# Nanobody recognition of a Methylobacterium DUF6894 protein

The target was a DUF6894 domain-containing protein from Methylobacterium.

Target sequence: MTVPRDSRSRYRFHCTDGHVAIIDPKGLALADPTQVRFHAVEVALHAMERVGAGLDWSDWIVDVHDAQGRRVLLLAFREIMPLARAA

Starting nanobody, numbered sequentially along the chain: EVQLVESGGGLVQPGGSLTLSCAASGFTFSRYSMAWYRQAPGKKRELVAGISSVVITVYMDSVKGRFTISRDNAKNSVYLQMNSLRAEDTAVYYCAAYILEGWDLIQYWGQGTLVTVSS

Co-folded model of the target and the binder:
């Protein structure tokens, strides 16, 4: 059985409002760009659920970097906040 | 025990439609994100569509406008409506559930259901 070539890249999913940062300490290896966006949504939901519903997340983003430190995605918490509150 | 059971696969003509279903048990369904992945022979497993616990959806580019993911928390089920099917959609489709606990991704997989799109 041959092992497929590793086409996965490691991404870091940091959260920040420009003043405070929640740093992803290890990252996640993903092979699929769609999966990167979906995981960024999960990171934002987890932060809001675990840090507390009382905080104002409206200026926060998920800042996704690849293994070379290049920014590949920004997801604004504002994009998902109305849906999270409606649920 | 966590279980994910897919159904609805089969043989369909190009341009046809299928609805895939995934019944979940053994966890608090409403807290988990759900997804459909697919794997064609000789290819990597790829994320087709995902739906978060707050009903935010993502789709791979090639299925946008043709596939719709939805969830029914009362029935502990996630669905994939597949329209305008093409030969390249032929694959085993897998239901997946996942949630973050801290920075640990916890993920469960179903056994898969085969979709064949052929004349």
């Amino acid at each position: 059985m041959t092992v497929p070539r590793d086409s996965r890249s490691r991404y870091r999913f940091h959260c920040t409002d420009g003043h405070v940062a929640i740093i992803d300490p290890k990252g996640l290896a993903l092979a699929d760009p769609t999966q990167v966006r979906f995981h960024a949504v999960e990171v934002a939901l987890h932060a809001m659920e675990r840090v507390g519903a009382g905080l104002d997340w409206s200026d926060w983003i998920v800042d996704v970097h690849d293994a070379q430190g290049r920014r590949v995605l920004l997801l604004a918490f504002r994009e998902i906040m109305p849906l999270a509150r409606a649920a | 025990e966590v279980q994910l059971v897919e159904s609805g696969g089969g043989l369909v003509q190009p341009g046809g439609s299928l609805t895939l279903s995934c019944a979940a048990s053994g966890f608090t369904f409403s807290r988990y994100s759900m997804a459909w992945y697919r794997q064609a022979p000789g290819k990597k497993r790829e994320l087709v569509a995902g739906i978060s616990s707050v009903v935010i959806t993502v789709y791979m580019d090639s299925v946008k406008g043709r596939f719709t993911i939805s969830r029914d928390n009362a029935k502990n089920s996630v669905y994939l409506q597949m329209n305008s099917l093409r030969a390249e959609d032929t694959a085993v489709y897998y239901c997946a559930a996942y949630i973050l606990e801290g920075w640990d991704l916890i993920q469960y997989w179903g056994q898969g259901t085969l979709v064949t799109v052929s004349s």

Every structure and effect described here came from computational prediction, and none was confirmed by experiment.

## CDR1 and CDR3 at the target's helix and loop

The model predicted that S33N greatly weakened the interface. In the starting design, which served as the baseline, Ser33 of the binder's CDR1 lay against target Phe38 and hydrogen-bonded to Glu42 on the same helix. With asparagine, the binder could not be placed reliably. Asparagine can also form hydrogen bonds, so the difficulty probably lay in its greater size and different geometry.

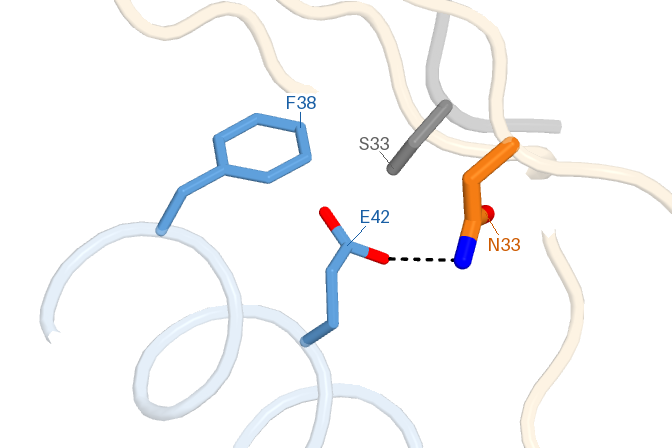
S33N beside target Phe38 and Glu42, with the old side chain in gray, the new one in orange and target residues in blue. These views use one predicted model apiece and draw its polar contacts as dashes; the description keeps to bonds found in a majority of the models.

Relative to the baseline, S33R sharply weakened the predicted association. Arginine might in principle have paired with target Glu42, but no dependable complex emerged. Taken with the asparagine result, this suggested a close-fitting site where a short side chain mattered more than a complementary charge.

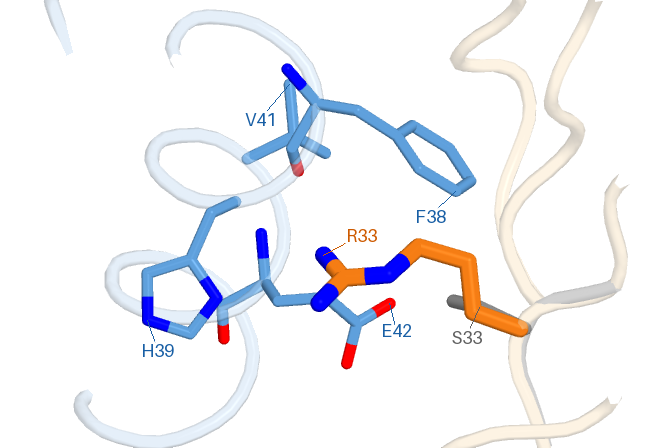
S33R, laid onto the baseline pose, with target Phe38, His39, Val41 and Glu42.

For W103R, the computed verdict was a heavy loss. Trp103 in the binder's CDR3 had spread across Ile23, Asp24 and Pro25 of a target loop and reached Val43 on the helix. The arginine design had no well-defined binding mode. A flexible, charged chain was presumably a poor replacement for a broad ring on this largely nonpolar patch.

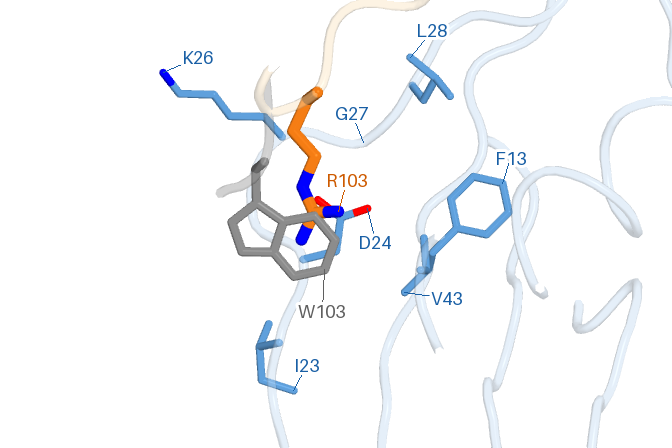
W103R among target Phe13, Ile23, Asp24, Lys26, Leu28 and Val43.

The design R31E+L105I behaved in the model as a severely compromised binder. Binder Arg31 in CDR1 had formed a salt bridge with target Glu49, while binder Leu105 in CDR3 had rested on target Leu28. Charge reversal may have introduced repulsion, and isoleucine's different branching may have disturbed the packing, but the complex was too uncertain to inspect and the two effects could not be separated.

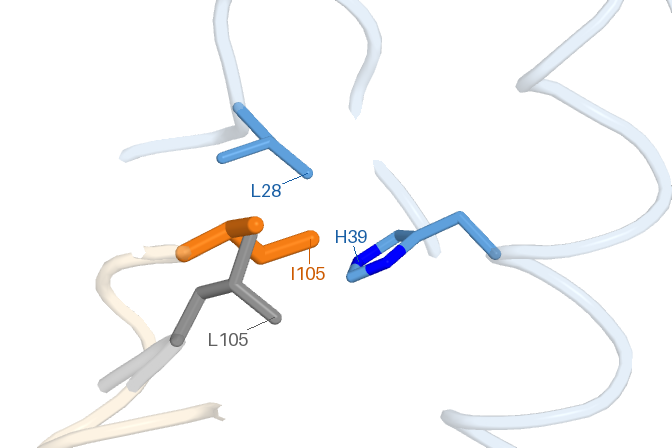
L105I beside target Leu28 and His39.

## Small residues along the helix

Versus the baseline, G50I was predicted to be much the weaker binder. Gly50 in the binder's CDR2 had only grazed target Phe38. Such light contact could suggest a gap to fill, yet the isoleucine design found no convincing placement, implying that there was little room for a branched side chain.

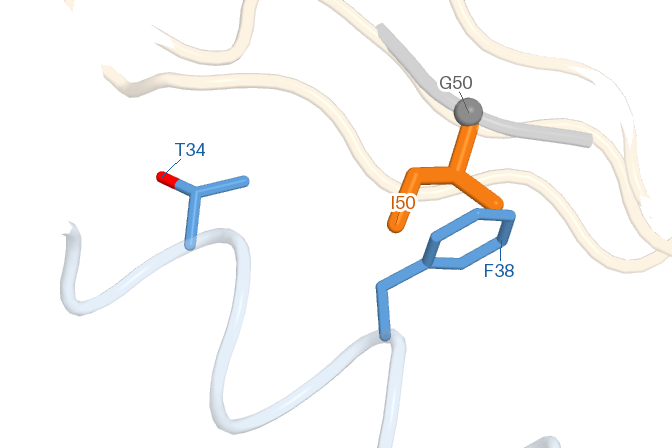
G50I, laid onto the baseline pose, near target Thr34 and Phe38.

In the calculations, G102L appeared to compromise binding severely. Gly102 in the binder's CDR3 had hydrogen-bonded through its backbone to target His46, and leucine left the binding mode unresolved. Glycine can adopt backbone angles that are costly for other residues, and the loop may have needed that freedom to present the bond.

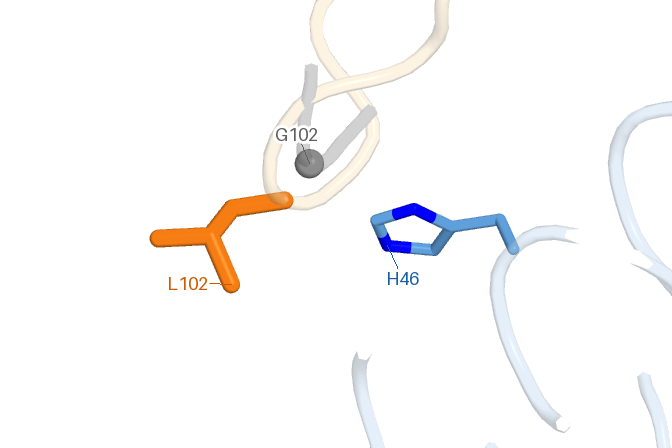
G102L next to target His46.

According to the model, S52N weakened the interface by a wide margin. Ser52 in the binder's CDR2 had made only glancing contact with target Phe38, Val41 and Leu45. No trustworthy arrangement was obtained with asparagine, whose larger polar amide was probably ill suited to these hydrophobic neighbors.

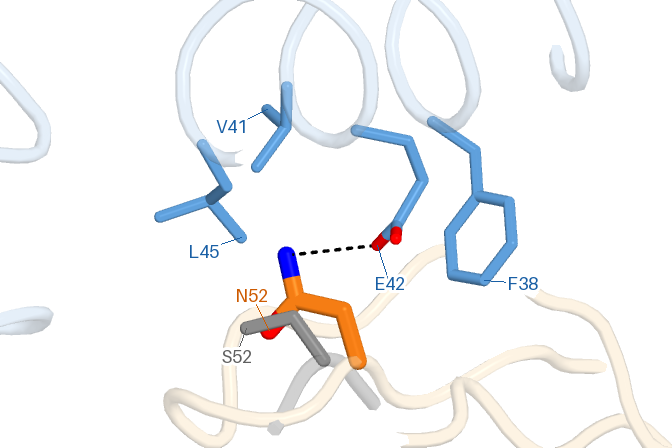
S52N with target Phe38, Val41, Glu42 and Leu45.

Relative to the baseline, S52T strengthened the predicted association. Where serine had merely brushed the helix, binder Thr52 packed against target Leu45. Nearby, contact with target Thr34 passed from binder Val58 to Met60 of the framework. Threonine kept the hydroxyl and added a methyl group, which plausibly supplied the nonpolar surface that asparagine could not. This design became the baseline.

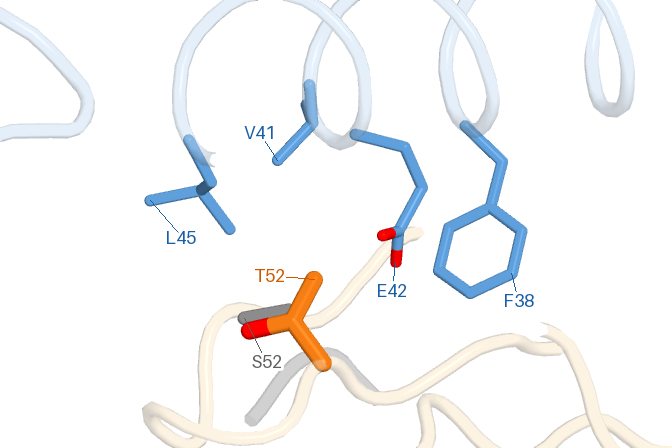
S52T with target Phe38, Val41, Glu42 and Leu45.

The computed verdict on G50F was a large loss. Binder Gly50 still lay at the edge of contact with target Phe38, but offering that ring an aromatic partner produced no credible complex. Both an aliphatic and an aromatic side chain had now fared badly here, which pointed to a shortage of space.

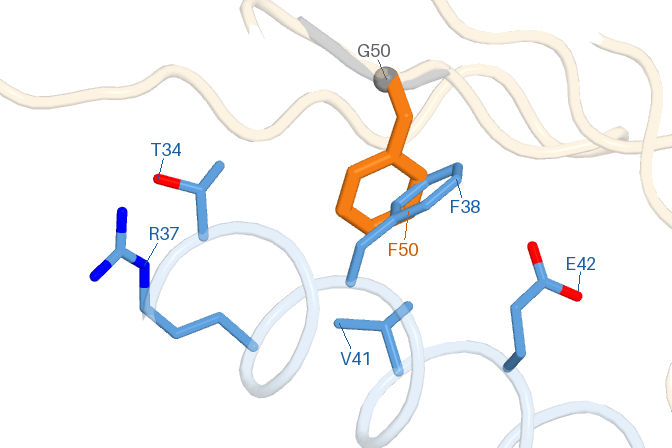
G50F, laid onto the baseline pose, with target Thr34, Arg37, Phe38, Val41 and Glu42.

## The helix face around target Phe38

The Y59R design behaved as a poorer binder in the prediction. Tyrosine and arginine at this CDR2 position both scarcely reached target Thr34. The change in contacts fell on their neighbors, as binder Met60 lost its packing on that threonine and binder Val58 regained it. This reversed the shift seen with S52T and hinted that Tyr59 helped to position the adjoining segment.

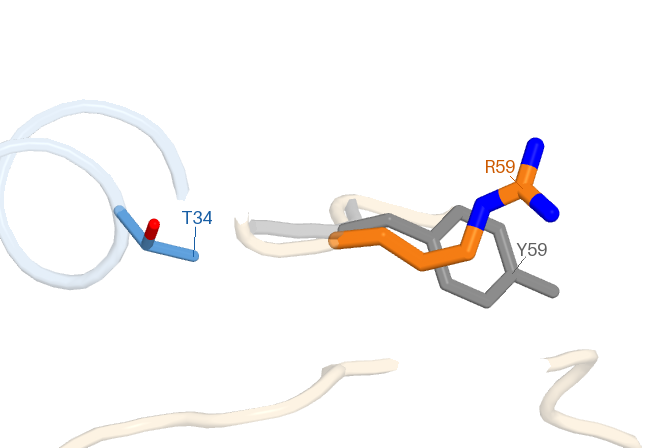
Y59R near target Thr34.

Versus the baseline, Y98R was expected to be the stronger binder. Tyr98 in the binder's CDR3 had leaned on target Phe38, and arginine preserved that contact while adding a salt bridge to target Glu42. Packing also appeared between binder Ser33 and target Glu42, binder Trp103 and target Ile22, and binder Leu105 and target His39. Arginine seemed to suit a site where a ring lay beside an acid, offering a hydrocarbon stem and a charged tip. Y98R joined S52T in the baseline.

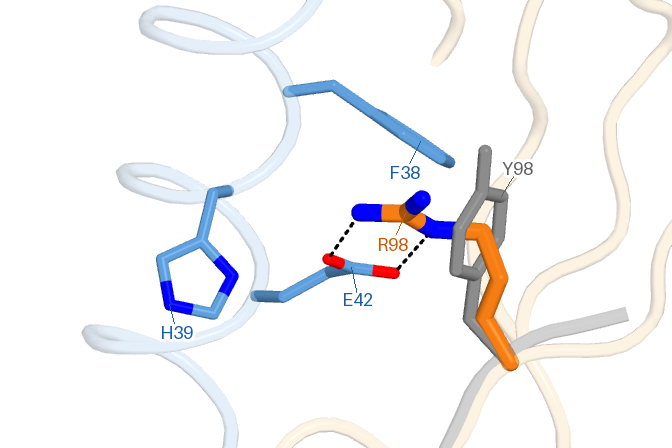
Y98R with target Phe38, His39 and Glu42.

As modelled, G50S+I56T appeared to impair binding greatly. In the binder's CDR2, Gly50 had skimmed target Phe38, while Ile56 had nestled among target Val41, Leu45, Ile80 and Leu83. The new design could not be positioned with confidence. Threonine would bring less bulk and more polarity to that hydrophobic cluster, and even serine might crowd position 50, but neither substitution was tested alone.

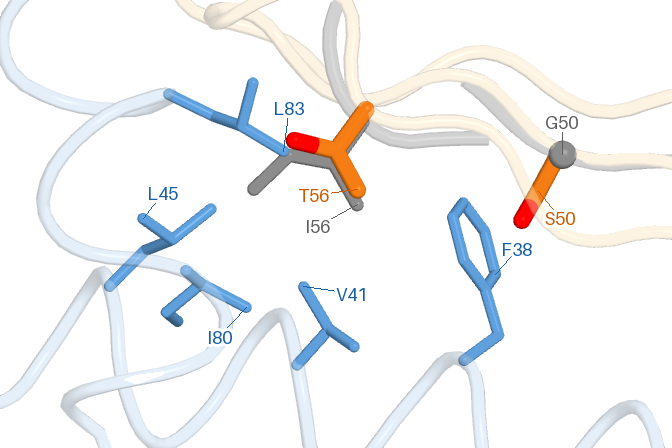
G50S+I56T, laid onto the baseline pose, with target Phe38, Val41, Leu45, Ile80 and Leu83.

## The rim and the hydrophobic patches

The model indicated that R31N weakened the interface. In this baseline, binder Arg31 no longer held its initial salt bridge to target Glu49, and neither it nor asparagine made a persistent contact. Elsewhere, binder Leu47 lost a backbone hydrogen bond to target Asp32, and binder Leu100 lost its packing on target Val43. The local contacts did not explain the outcome, which may have been indirect.

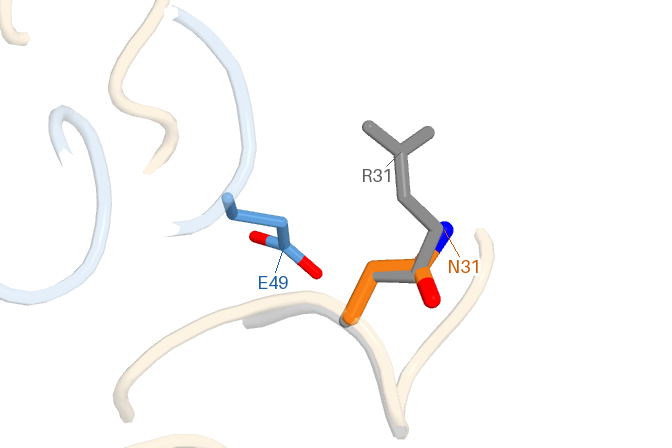
R31N near target Glu49.

Relative to the baseline, V58Q+W103K drastically weakened the computed association. Val58 in the binder's CDR2 had lain against target Thr34, Arg37 and Phe38, and binder Trp103 had covered target Phe13, Val43 and the loop from Ile22 to Pro25. Replacing both with polar chains left no reliable structure. The result agreed with that for W103R, although the share due to each substitution remained unknown.

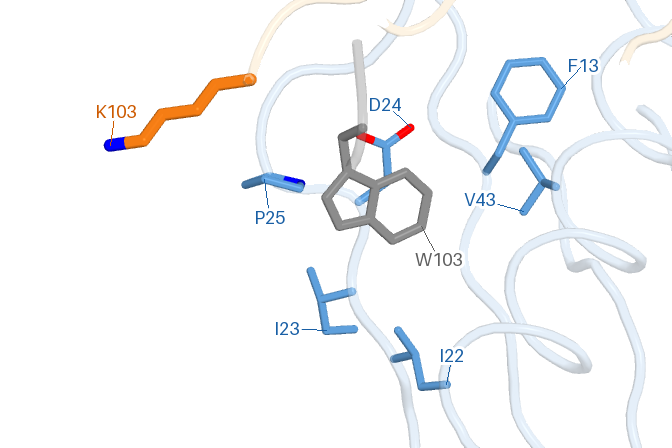
W103K, laid onto the baseline pose, with target Phe13, Ile22, Ile23, Asp24, Pro25 and Val43.

For L100N, the predicted verdict was a loss. Leu100 in the binder's CDR3 had fitted against target His39, Glu42, Val43 and His46, whereas asparagine kept only a marginal contact with Glu42. Packing of binder Ser33 on target Glu42, and of binder Leu105 on target His39, also disappeared. Although several of its partners were polar, the position apparently called for a nonpolar side chain to lie along them.

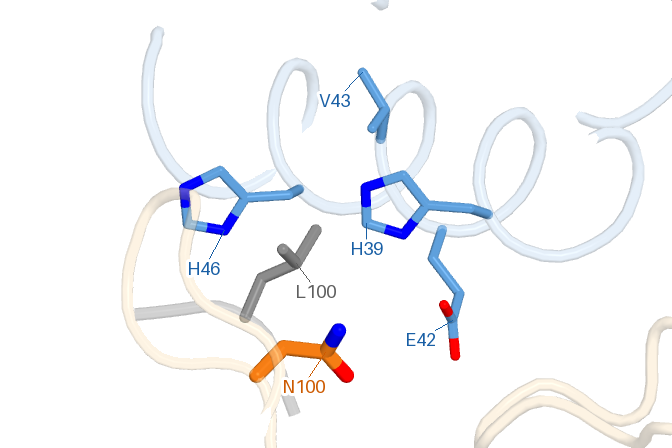
L100N with target His39, Glu42, Val43 and His46.

The M34I design behaved in the model as roughly the equal of the baseline. Methionine and isoleucine at this CDR1 position were both only marginally within reach of target Phe38, and binder Leu47 lost contact with target Thr34 at no evident cost. This side chain usually points into the nanobody's own core, which could explain the tolerance. The substitution was not carried forward.

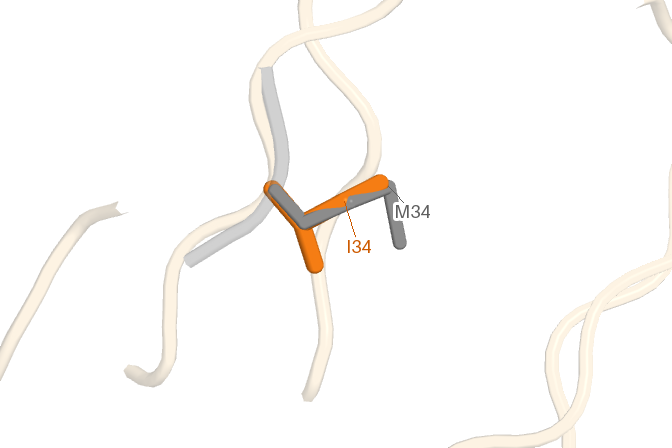
M34I, with no target residue close enough to be drawn.

Versus the baseline, V54A+E101R was predicted to be the stronger binder. Val54 in the binder's CDR2 had touched target Leu45, Ala84 and Ala87, of which alanine retained only Leu45. Binder Glu101 in CDR3 had paired with target Arg50 in the starting design but had no lasting partner in this baseline, and arginine found none either. The contacts therefore did not account for the gain, and neither substitution could be credited alone. Both were kept.

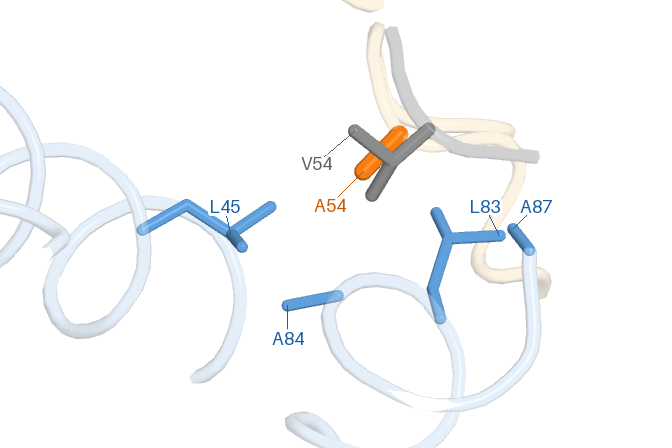
V54A with target Leu45, Leu83, Ala84 and Ala87.

## The interface as a whole

The best design carried S52T+V54A+Y98R+E101R. It ranked far above the starting design, and its interface was predicted with confidence.

Final sequence: EVQLVESGGGLVQPGGSLTLSCAASGFTFSRYSMAWYRQAPGKKRELVAGITSAVITVYMDSVKGRFTISRDNAKNSVYLQMNSLRAEDTAVYYCAARILRGWDLIQYWGQGTLVTVSS

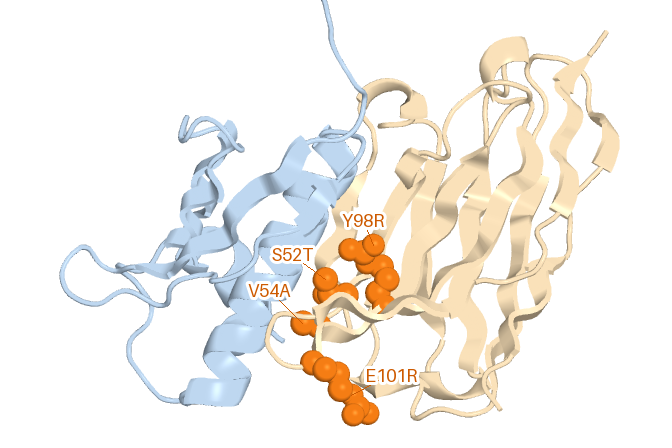
The whole final complex, with the target in pale blue, the binder in pale orange and the side chains that differ from the start as orange spheres.

The predictions favored a binder that covered the target helix around Phe38, Val41 and Leu45 with closely fitting, mostly nonpolar side chains. Binder Leu47, Thr52, Ala54, Ile56 and Val58 provided this surface, flanked by framework Tyr37 on target Gln35 and framework Met60 on target Thr34. Target Glu42 was best served by a small hydrogen-bonding serine at binder position 33 and an arginine at 98.

Along the rest of CDR3, the favored arrangement had a hydrophobic leucine at 100, a glycine at 102 with its backbone bonded to target His46, and a broad tryptophan at 103 against the target loop. Binder Asp104 paired with target Lys26 and binder Leu105 met target Leu28 and His39, though neither position was varied alone. Binder Arg31 and Tyr59 were worth retaining despite little direct contact.

The predictions disfavored larger side chains at binder positions 33, 50 and 102, an amide at 52 or 100, and a charged chain in place of the ring at 103. They favored keeping the small residues small and the hydrophobic anchors intact, with a positive charge within reach of target Glu42.